# Shaping a nanobody against a Paenibacillus acyl carrier protein

A helical glutamate, touched by both CDR1 and CDR3 of the starting nanobody, marked this site on an acyl carrier protein from Paenibacillus.

Target sequence: MSEQLKSQLHTLVGEIIEVDDFASDAHLSEELSIDSMMLIEIVARIEQRYQVKVAEELLPQMTSVDAIYSVVSGLLSGESEAAAGASE

Starting nanobody: QVQLVESGGGSVQAGGSLRLSCAASGSNVRIKLAGWFRQAPGKEREGVAALDNTDGATYYANSVKGRFTVSLDNAKNTVYLQMNSLKPEDTALYYCAAYIRDLSGGSSGRSRLYWGQGTQVTVSA

All structures and binding effects were computed, not measured. Numbering is sequential along each chain and follows no antibody scheme.

That glutamate, target E56, met binder K32, Y99 and S111. Nearby, binder L33, F37, L113 and W115 covered a largely hydrophobic helical face formed by target S36, M37, I40, V43 and A44. Each step mutated the best design so far, called the parent.

## CDR1 and CDR3 at the acidic pair

Step 1 altered the binder by N28D and R110P, tightening its predicted grip. Position 28 in CDR1 had no steady contact before or after. In CDR3, R110 had rested on target A55 and E57 and paired with E81; proline only grazed A55 and E57, while binder R101 gained a salt bridge to E57. Proline may have stiffened the loop, but neither mutation was tested alone. Both were kept.

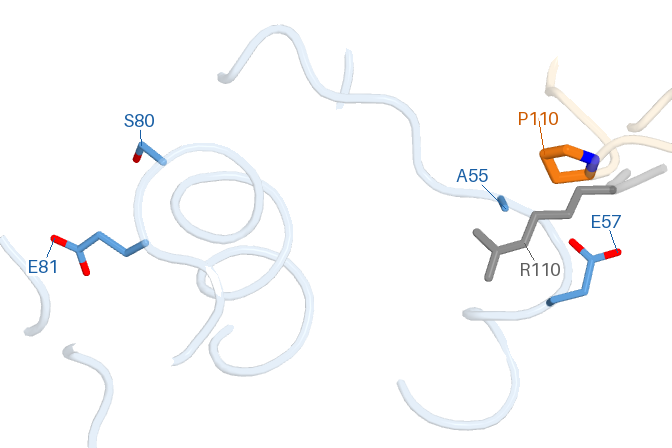
R110P near target A55, E57 and E81, with the old side chain gray, the new one orange and target residues blue. These views use one predicted model apiece and draw its polar contacts as dashes; the text goes by what most predictions agree on, which may be fewer bonds.

Applied to this parent in step 2, K32R and S111A were about neutral for modelled binding and were not kept. Arginine preserved the salt bridge to target E56. Alanine retained the backbone hydrogen bond to E56 but lost the side-chain one, and binder R101 released target E57. The serine hydroxyl seemed dispensable here.

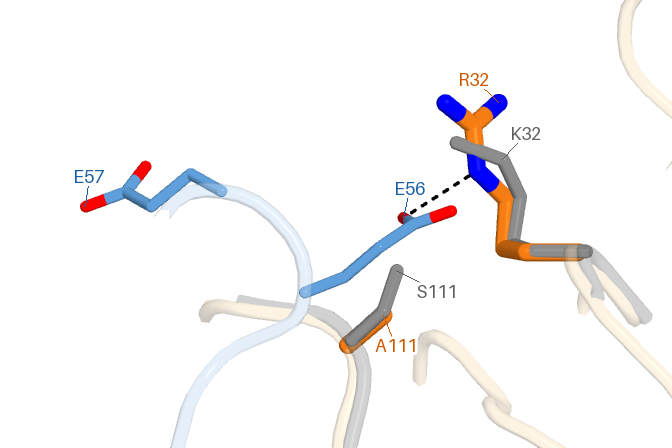
K32R and S111A beside target E56 and E57.

## CDR3 along the target loop

In step 3, Y99L and R112M sent predicted binding sharply downward, so the parent stayed. Y99 had hydrogen-bonded to the target's V54 backbone and lain against E56 and L59, while R112 had touched target K53. The mutant could not be placed reliably, leaving no new contacts to explain the drop.

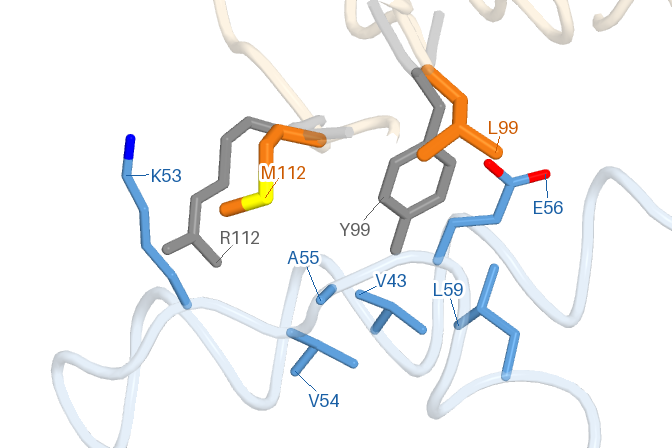
Y99L and R112M with target K53, V54, E56 and L59.

Step 4, R112Y, was predicted to enhance affinity and was carried forward. Tyrosine kept the contact with target K53 and added A55. A neutral ring probably suited this loop better than a positive charge beside a lysine.

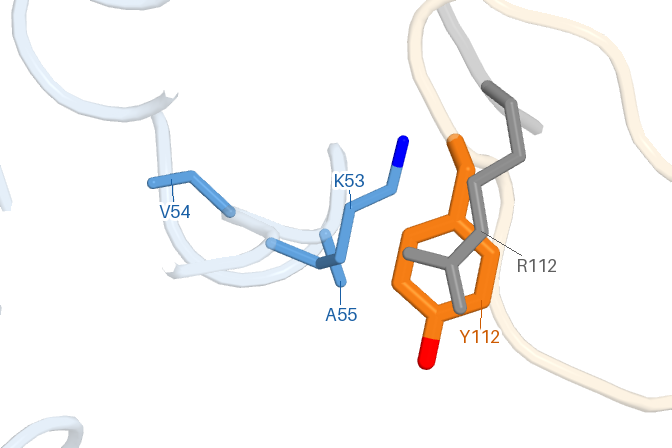
R112Y beside target K53, V54 and A55.

Incorporating Y59S and Y99A in step 5 greatly reduced computed affinity, and both were dropped. In CDR2, serine only brushed target S36, where tyrosine had rested. A99 still touched target E56 but lost L59 and the V54 hydrogen bond. Removing the rings plausibly left the interface underfilled, though their separate costs were unknown.

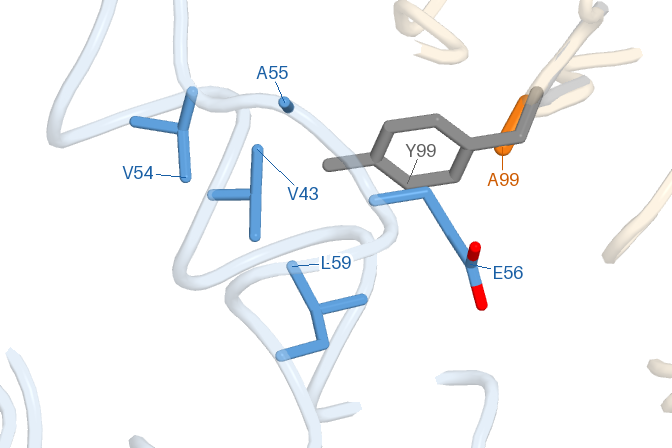
Y99A with target V54, E56 and L59.

Step 6 introduced K32G and R101P, leaving the modelled grip about as it was and the parent unchanged. Their salt bridges to target E56 and E57 vanished, while the backbone of binder L33 gained a hydrogen bond to E56. These charge pairs were apparently replaceable.

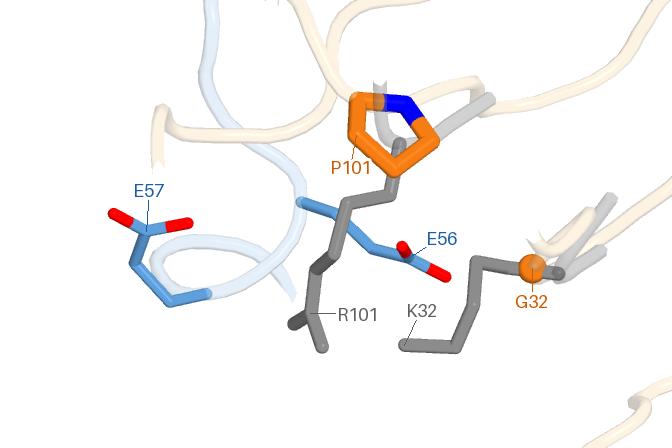
K32G and R101P near target E56 and E57.

In step 7, Y99F and I100V favored predicted binding and joined the parent. Phenylalanine gave up the hydrogen bond to target V54, kept E56 and L59, and reached V43. Binder Y112 also gained target V54, while position 100 remained without steady contact. A fully nonpolar ring may have suited these hydrophobic neighbors, although V100 could have helped indirectly.

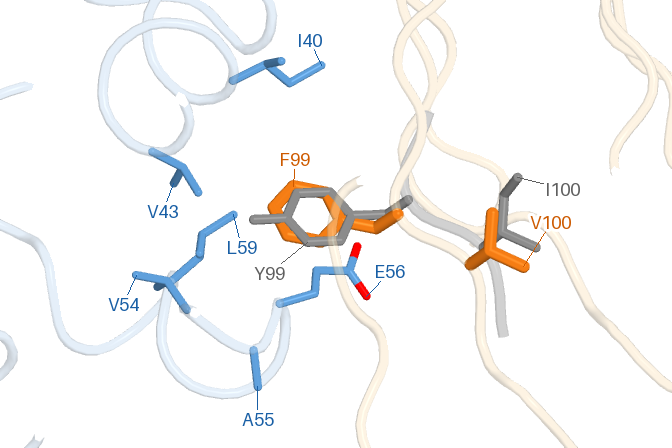
Y99F and I100V with target V43, V54, E56 and L59.

With Y112H in step 8, predicted binding moved downward, so tyrosine stayed. It had spanned target K53, V54 and A55, whereas histidine reached only K53. The smaller, more polar ring seemed to cover too little of the loop.

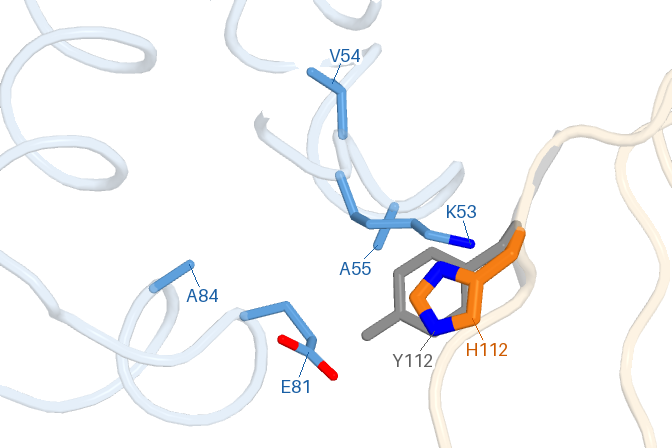
Y112H beside target K53, V54 and A55.

## The helical face and its neighboring loop

Step 9 combined L33V with Y112R, was predicted to reduce affinity greatly, and was discarded. In CDR1, valine only skimmed target S36 and I40, which leucine had covered. Arginine lost target V54 and scarcely reached K53 and A55. Packing thus thinned on both helix and loop.

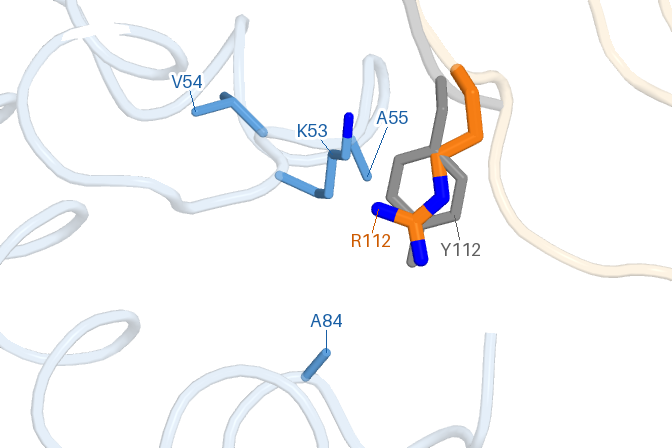
Y112R beside target K53, V54 and A55.

Incorporating P110G and L113V in step 10 cut expected affinity steeply, and neither was kept. L113 had nestled against target I40, V43 and A44; the shorter valine made only glancing contact with I40, V43 and E47. Position 110 had little contact either way. Lost hydrophobic packing, a more flexible CDR3, or both could have been responsible.

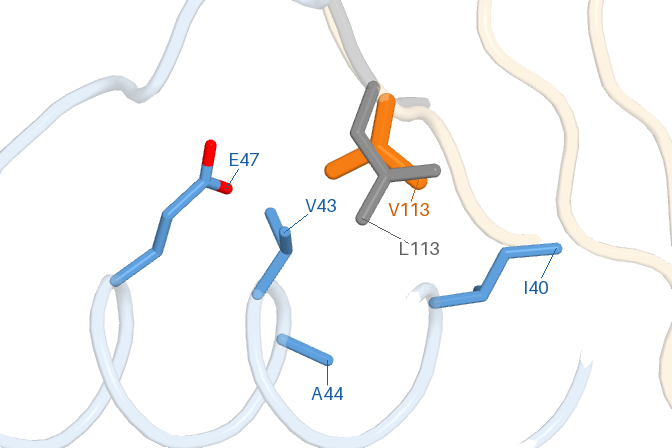
L113V facing target I40, V43, A44 and E47.

Step 11 altered the binder by L33V alone, loosening its predicted grip, so leucine remained. Valine lost target S36 and only grazed I40 and E56. Being one carbon shorter, it probably lacked the reach to cover the helix.

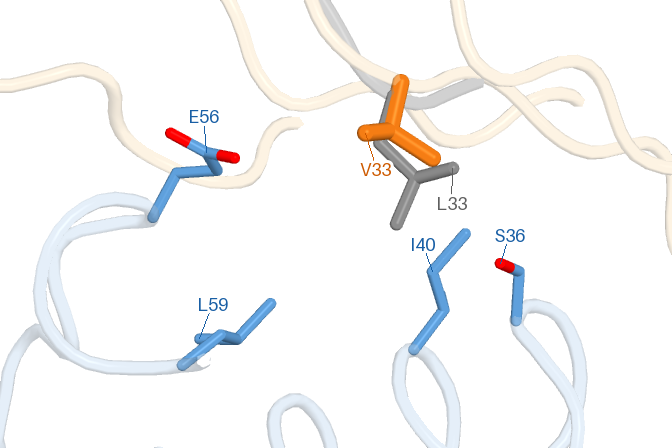
L33V with target S36, I40 and E56.

Applied to the parent in step 12, Y112Q disfavored modelled binding and was set aside. Glutamine hardly met target K53 and lost V54 and A55. Together with the arginine and histidine results, this suggested that the loop preferred a broad aromatic surface.

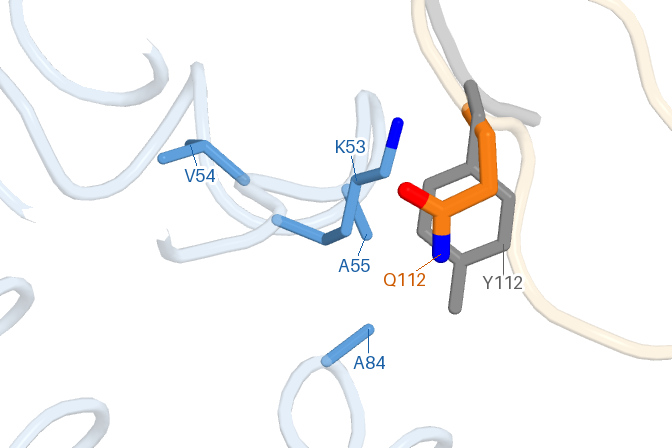
Y112Q beside target K53, V54 and A55.

## The glutamates and the adjoining hydrophobic patch

In step 13, K32N and S111N turned predicted binding downward and were dropped. N32 replaced the salt bridge to target E56 with a hydrogen bond. N111 kept the backbone bond to E56 and added side-chain contact there, but lost serine's hydrogen bonds to target E57. Since step 6 had tolerated losing the lysine, N111 was the likelier cause, though it was not isolated.

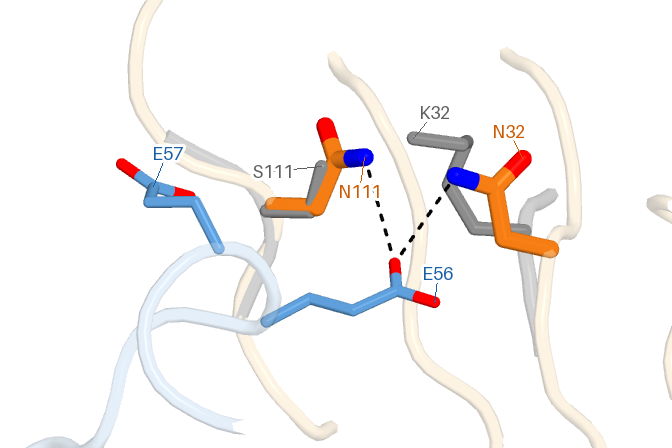
K32N and S111N near target E56 and E57.

Step 14, F99L with L113P, was predicted to reduce affinity severely, and the parent stood. F99 and L113 had together covered target I40, V43, A44, E56 and L59. No dependable model of the complex emerged, so blaming the lost ring or proline's constrained backbone would be conjecture.

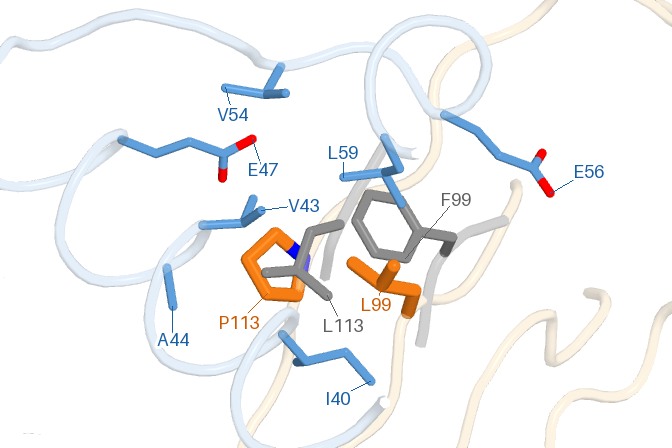
F99L and L113P with target I40, V43, A44, E56 and L59.

Incorporating K32R and S111V in step 15 lowered computed affinity, and both were rejected. Arginine maintained the salt bridge to target E56. Valine kept its backbone bond there but lost the hydrogen bonds to target E57. Farther away, binder framework residue R45 lost its salt bridge to target E41.

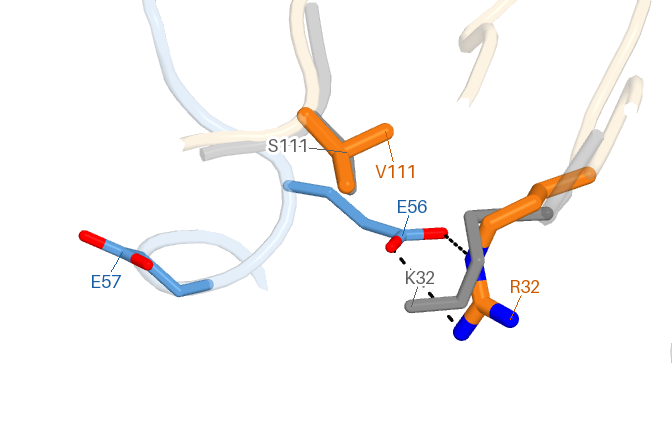
K32R and S111V near target E56 and E57.

Step 16 made K32R alone, leaving the predicted grip about the same and the parent in place. Arginine lay against target E56 and paired with its charge, just as lysine had. This pointed to S111V as the liability in step 15, perhaps because valine, like asparagine, was too bulky where alanine had been tolerated.

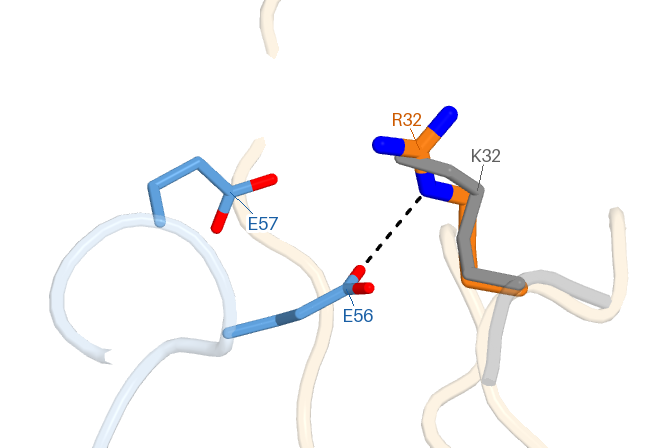
K32R beside target E56 and E57.

## The whole interface

The best design came from step 7 and carried N28D, Y99F, I100V, R110P and R112Y. Its interface was modelled with confidence, and its predicted binding was far better than that of the starting nanobody.

Final sequence: QVQLVESGGGSVQAGGSLRLSCAASGSDVRIKLAGWFRQAPGKEREGVAALDNTDGATYYANSVKGRFTVSLDNAKNTVYLQMNSLKPEDTALYYCAAFVRDLSGGSSGPSYLYWGQGTQVTVSA

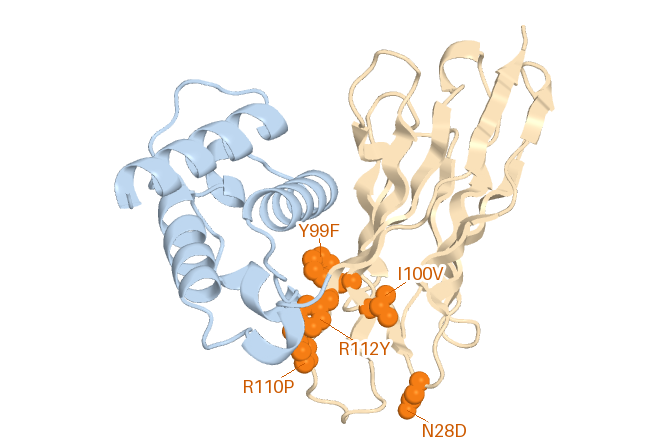
The final complex, with the target pale blue, the binder pale orange and side chains that differ from the start as orange spheres.

Against this target, the predictions favored broad nonpolar coverage. At binder position 99 they favored an aromatic ring, with phenylalanine meeting target V43, E56 and L59. At 112 they favored tyrosine along the target's K53 to A55 loop. Leucine suited the helical face at binder position 33 and probably at 113, although 113, like 99, was only ever changed alongside another position.

At the target's E56 and E57, the predictions favored a small residue at binder position 111, its backbone bonded to E56. Binder position 32 was more forgiving, accepting arginine and, in one pairing, glycine. They disfavored shortening the leucines, removing the ring at 99, enlarging 111, or replacing Y112 with a smaller polar or positively charged side chain.